Biochemist: The target is diadenosine tetraphosphate hydrolase from Ignavibacteria.

Target sequence: MSEYIFKDEIVFISNAFTIGQDWECPIPAFFILVPNRKIRTIDELTEEEASEYIFLVRKLRKGMKDILNIQDVYFFQNEDTKHNYHLWIFPRHSWMEPFGKEIKSVKPIMDYSIKEMMKENVLAEVRSCVQKMKLFMNNR

Starting minibinder sequence: MFGVAFADTEEEMREEFKELAEDDGLEYEASDVTLESVDGDTVVRVNGRDVLVFFKEEGRTHYRILFR

Every structure here, and every gain, loss or lack of change, is a computational estimate rather than a measurement.

What happens when the binder takes F to E at position 2 and F to Y at position 6?

Structural biologist: The candidate ranks lower than the start, which remains the working design. The first strand trades an aromatic ring for a negative charge, and a loop ring gains a hydroxyl. Neither design has a reliable placement on the target, so contacts cannot explain the difference.

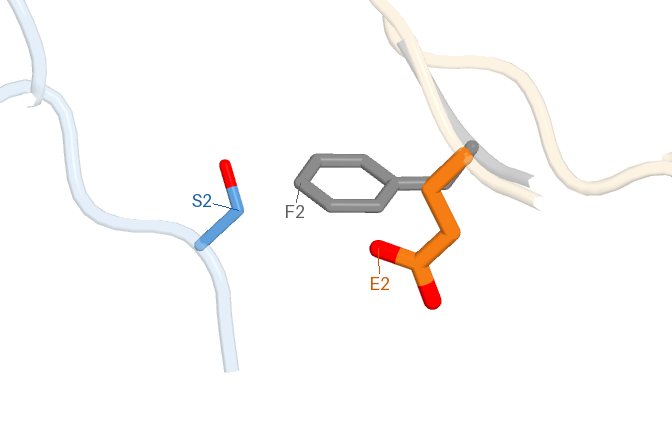
F to E at position 2 near target S2, with the old binder overlaid on the new pose; the old side chain is gray, the new one orange and the target blue. Throughout, dashed lines are the polar contacts of just the one model drawn; the discussion ignores those that don't recur across predictions.

Biochemist: What about D to L at position 23 with E to S at position 58?

Structural biologist: That also ranks lower. Acidic side chains disappear from the binder's helix and a loop, but with both poses uncertain, the cause is unclear.

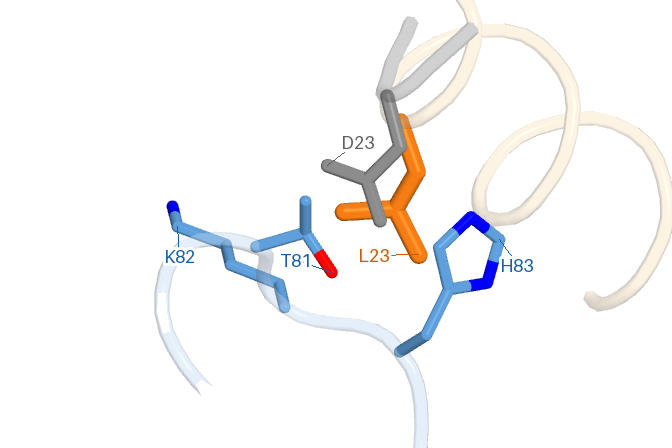
D to L at position 23, with target T81, K82 and H83.

Biochemist: And E to S at position 22 with L to Y at position 66?

Structural biologist: Lower than the start again. The helix loses a charge and a loop gains an aromatic ring, still without a dependable pose to interpret.

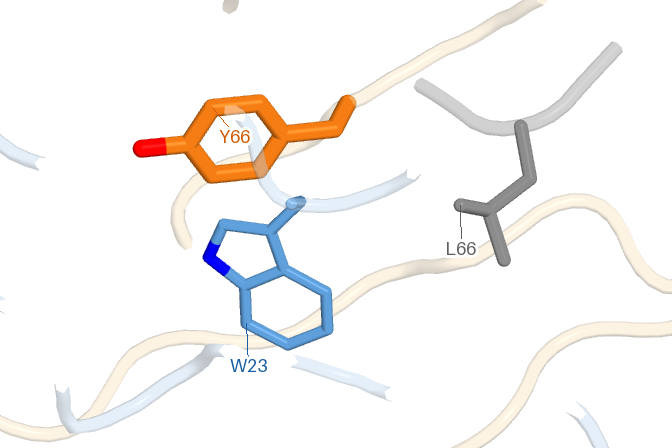
L to Y at position 66 near target W23, with the old binder overlaid on the new pose.

Biochemist: How does F to E at position 2 fare alongside R to G at position 64?

Structural biologist: It ranks lower. Glycine often destabilizes a sheet and might do so in the fifth strand, but there are no trustworthy contacts to consult.

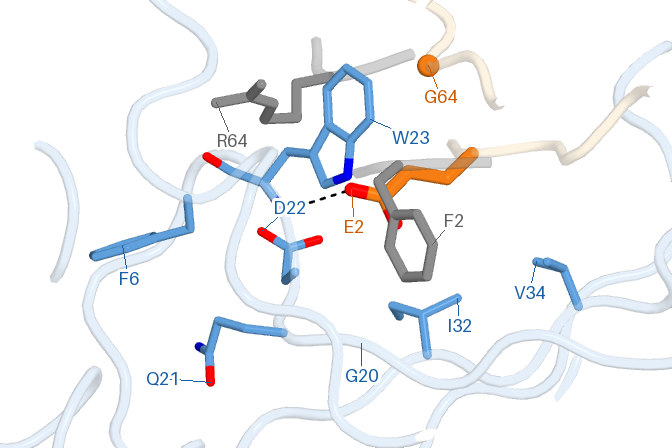
F to E at position 2 and R to G at position 64, with target residues including G20, W23, I32 and V34.

Biochemist: What comes of I to S at position 65 and L to K at position 66?

Structural biologist: This candidate ranks higher and becomes the working design. A credible pose now emerges: binder S65, on the fifth strand, grazes target W23, E24 and H83, while K66 in the following loop rests against target W23 and E24. Lysine plausibly suits that patch, offering a hydrocarbon stem to the tryptophan and a positive charge near the glutamate, though neither change can take sole credit.

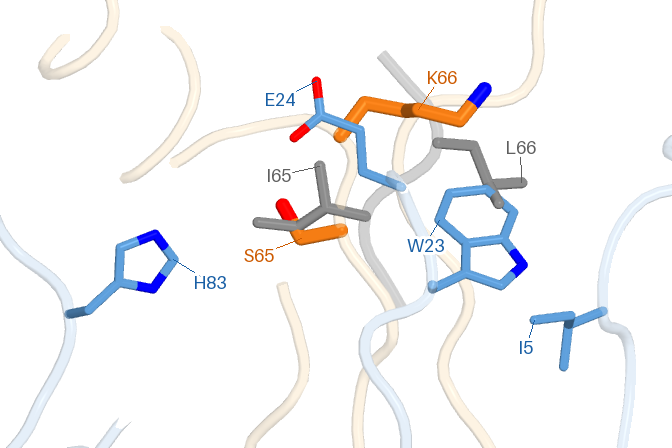
I to S at position 65 and L to K at position 66, with target I5, W23, E24 and H83.

Biochemist: From there, what about F to R at position 6 and V to L at position 43?

Structural biologist: The result ranks far lower. Binder F6, in a loop, lies against target N36, R37 and K38, whereas V43 on the third strand has no consistent partner. With the changes, the pose becomes unreliable. An arginine may be repelled by that already positive patch.

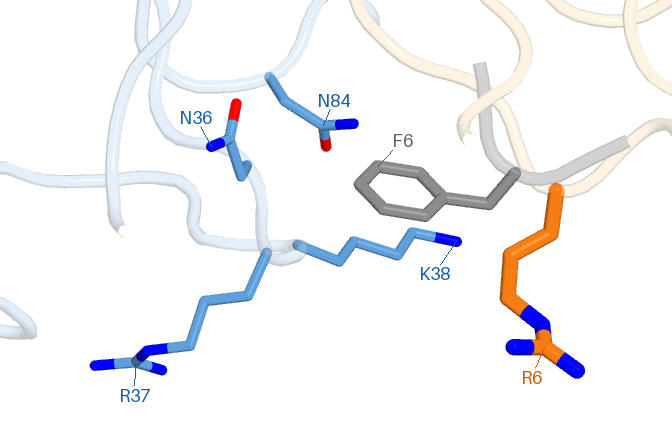
F to R at position 6, overlaid on the earlier pose, with target N36, R37, K38 and N84.

Biochemist: And F to H at position 6 with E to Q at position 19?

Structural biologist: Far lower as well, and again the placement is uncertain. Binder E19, on the helix, only brushes target K82 beforehand. Histidine may replace phenylalanine's greasy surface poorly, although removing a negative charge near that lysine could also matter.

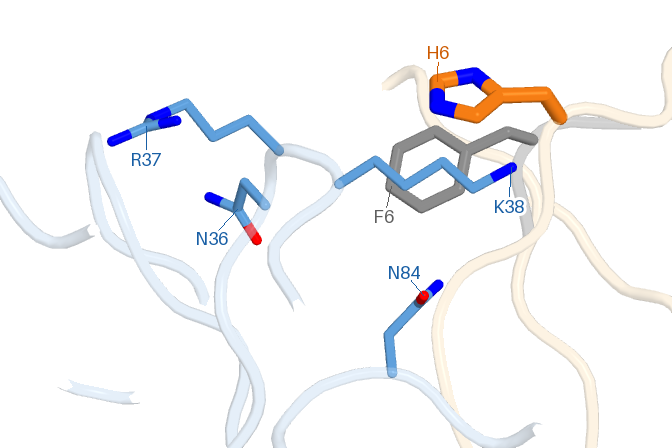
F to H at position 6, overlaid on the earlier pose, with target N36, R37, K38 and N84.

Biochemist: What does D to N at position 39 do with S to I at position 65?

Structural biologist: The pair ranks lower. Binder D39, in a loop, makes glancing contact with target K7, as binder S65 does with target W23, E24 and H83. The candidate has no clear pose. Restoring isoleucine may crowd a spot better suited to serine, but the accompanying change clouds that reading.

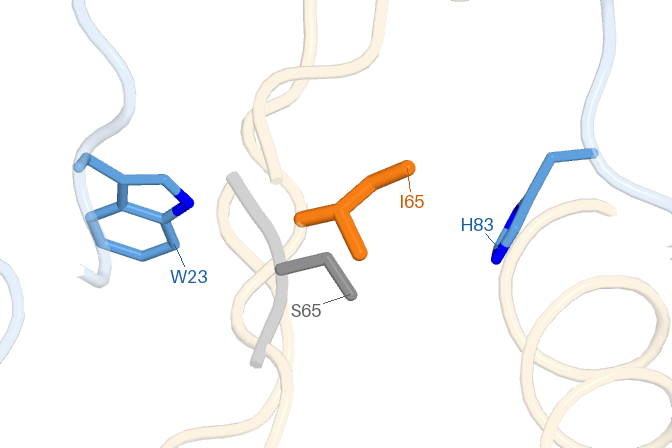
S to I at position 65, with target W23 and H83.

Biochemist: How about R to E at position 60 and R to Q at position 68?

Structural biologist: That ranks far lower. In the working design, R60 on the fifth strand meets target N36, and the terminal R68 forms salt bridges with target D22 and E24 while lying against W88 and M110. No convincing pose survives the changes. Glutamine cannot supply that charge pairing, a likely cost alongside the charge reversal at position 60.

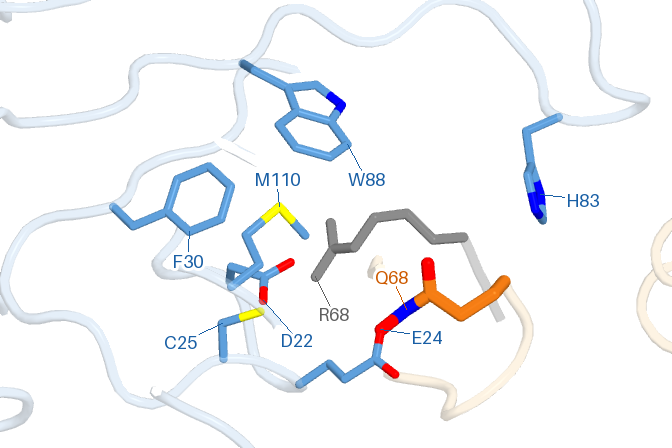
R to Q at position 68, with target residues including D22, E24, W88 and M110.

Biochemist: What follows from D to N at position 23 and K to R at position 66?

Structural biologist: The candidate ranks lower. Binder D23 sits against target T81 and K82, hydrogen bonding to the latter's backbone, while binder K66 meets target W23 and E24. Afterward the placement is doubtful. Losing the acid near a lysine may hurt, or arginine's broader tip may fit poorly.

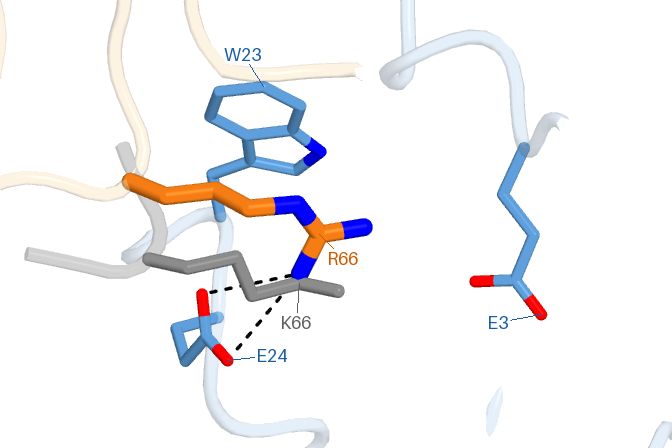
K to R at position 66, with target E3, W23 and E24.

Biochemist: And M to L at position 1 with Y to L at position 63?

Structural biologist: Together they rank far lower. Binder M1, opening the first strand, touches target H83 and H86 and makes a backbone hydrogen bond to D22. Binder Y63, on the fifth strand, leans on target H83 and hydrogen bonds to it. The candidate cannot be placed reliably, perhaps because leucine lacks both methionine's flexible reach and tyrosine's hydroxyl-bearing ring.

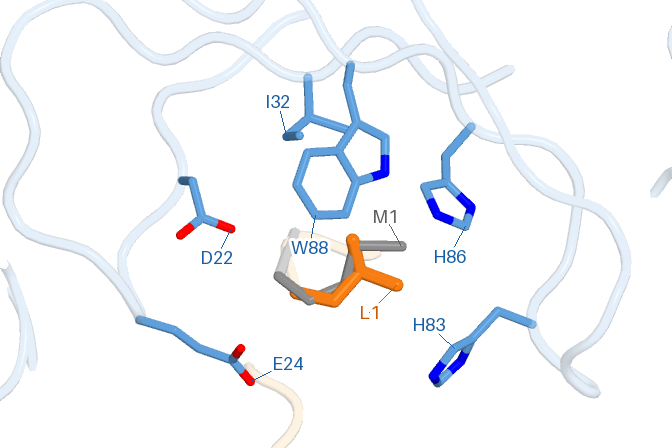
M to L at position 1, with target residues including D22, H83 and H86.

Biochemist: What about E to R at position 57 and H to F at position 62?

Structural biologist: This one ranks far higher, and both changes carry forward. On the fifth strand, F62 keeps histidine's contacts with target I10 and T18 and adds I13, suggesting that a nonpolar ring suits those isoleucines. On the fourth strand, R57 touches target I10 and I13 as glutamate does, though it comes near the like charge of target K134. Elsewhere, binder L20 gains contact with target K82, and binder R68 loses target M110. The two changes' contributions cannot be separated.

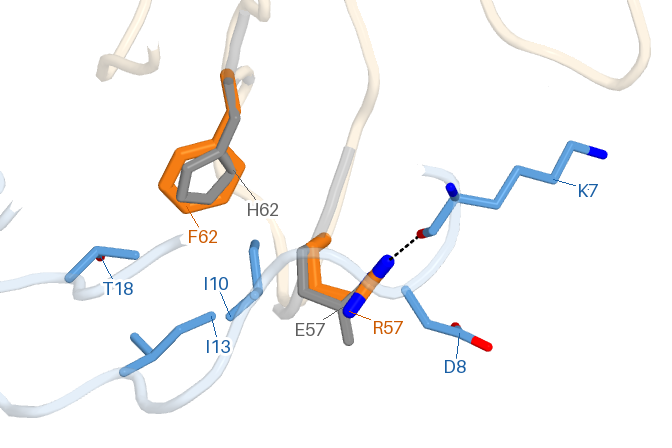
E to R at position 57 and H to F at position 62, with target K7, D8, I10, I13 and T18.

Biochemist: How do E to D at position 29 and D to P at position 50 fare?

Structural biologist: They rank lower. Loop position 29 has no stable target contact either way. On the fourth strand, D50 touches target W23 and sits near the like charge of E3; proline contacts E3 but loses W23. Binder R64 gains a hydrogen bond to the backbone of target F6. Proline's disruption of a strand may outweigh both that bond and the relieved repulsion.

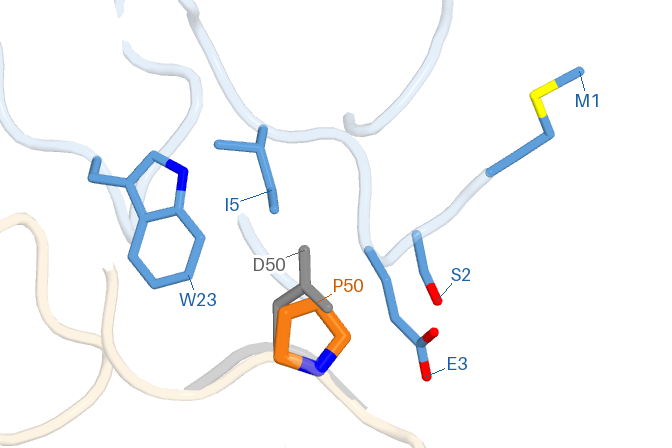
D to P at position 50, with target residues including E3, I5 and W23.

Biochemist: And M to Q at position 1 with V to H at position 38?

Structural biologist: The candidate ranks far lower. Binder Q1 retains methionine's contacts and adds a hydrogen bond to target H86. On the second strand, H38 skims target Y4, where valine has no steady partner. Binder D50 gains a hydrogen bond to target E3's backbone, while binder F2 loses target E9. These contacts hardly explain so large a drop, though burying a polar amide could be costly.

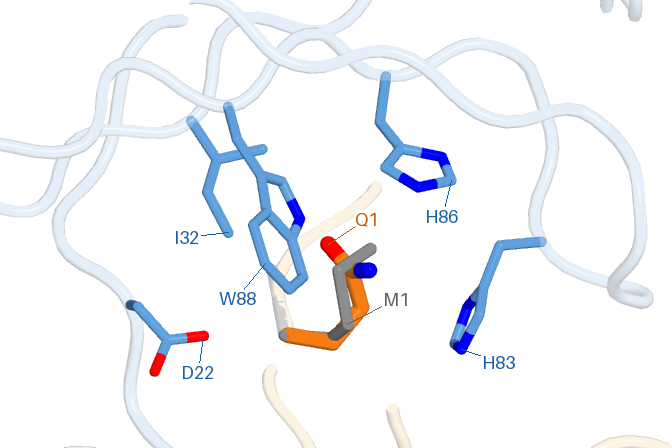
M to Q at position 1, with target D22, I32, H83, H86 and W88.

Biochemist: What happens with L to I at position 52 and F to I at position 67?

Structural biologist: It ranks higher and becomes the working design. Position 52, on the fourth strand, gives up a faint contact with target W23. Loop position 67 keeps its backbone hydrogen bond to target H83, which needs no ring. Binder R68 regains target M110, and binder R64 loses its packing against target E9. A subtle repositioning is possible, but the contacts give no clear reason.

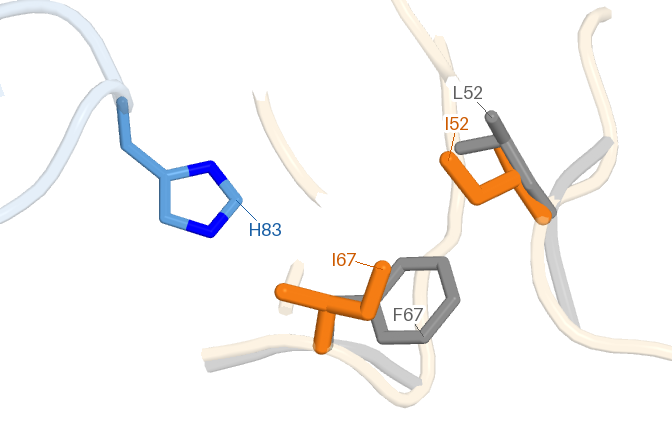
L to I at position 52 and F to I at position 67, with target H83.

Biochemist: What about F to S at position 2 and F to Y at position 6?

Structural biologist: That pair ranks far lower. Binder F2 nestles among target I10, T18, G20, I32 and V34, whereas serine only just reaches V34. Binder Y6 keeps target K38 but loses N36 and R37. Other contacts shift too: binder V4 picks up target N36, for instance, while binder R57 loses target I10. Emptying that hydrophobic site probably hurts, although the tyrosine may contribute.

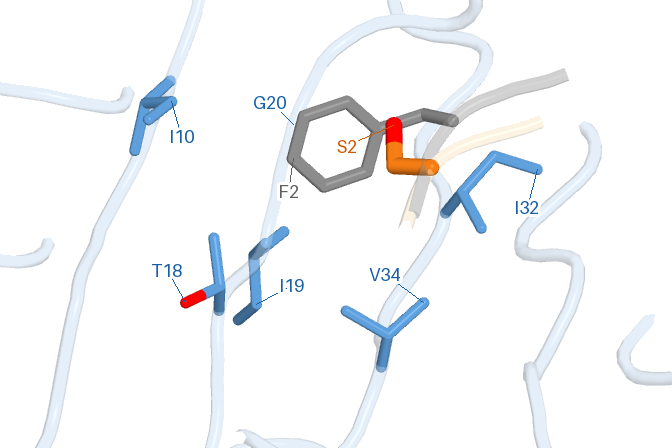
F to S at position 2, with target I10, T18, I19, G20, I32 and V34.

Biochemist: Which design comes out best overall?

Structural biologist: The one carrying I52, R57, F62, S65, K66 and I67. It ranks far higher than the start and has a confidently predicted interface.

Its sequence: MFGVAFADTEEEMREEFKELAEDDGLEYEASDVTLESVDGDTVVRVNGRDVIVFFKREGRTFYRSKIR

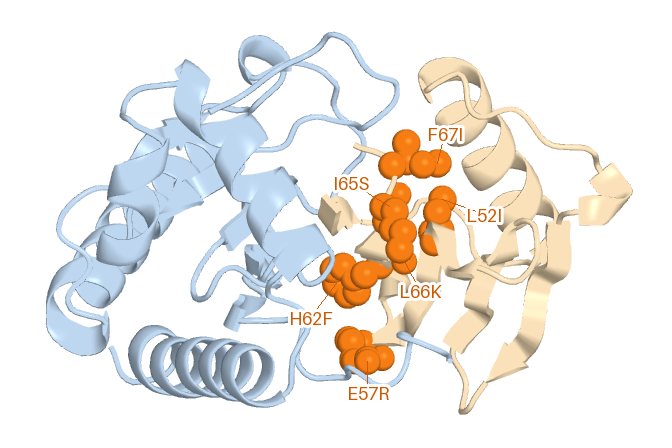
The whole final complex, with the target pale blue, the binder pale orange and side chains that differ from the start as orange spheres.

Biochemist: So what does this target want from a binder?

Structural biologist: The predictions favor nonpolar side chains at several binder positions: F2 among target I10, I32 and V34, F62 against target I10, I13 and T18, F6 along target N36 to K38, and M1 beside target H83 and H86.

They also favor positive charges facing the target's acids. In the best design, binder R64 forms salt bridges with target E9 and E24, binder K66 with E3 and E24, and binder R68 with D22. Hydrogen bonds from binder D23, Y63 and the I67 backbone engage the target's K82 and H83, with a small serine nearby at binder position 65.

Because the changes come in pairs, each preference is an inference. Still, the predictions argue against polar replacements at binder positions 1, 2 and 6, stripping charge from 23 or 68, and putting proline or glycine into the strands. Even extra hydrogen bonds do not guarantee stronger predicted binding.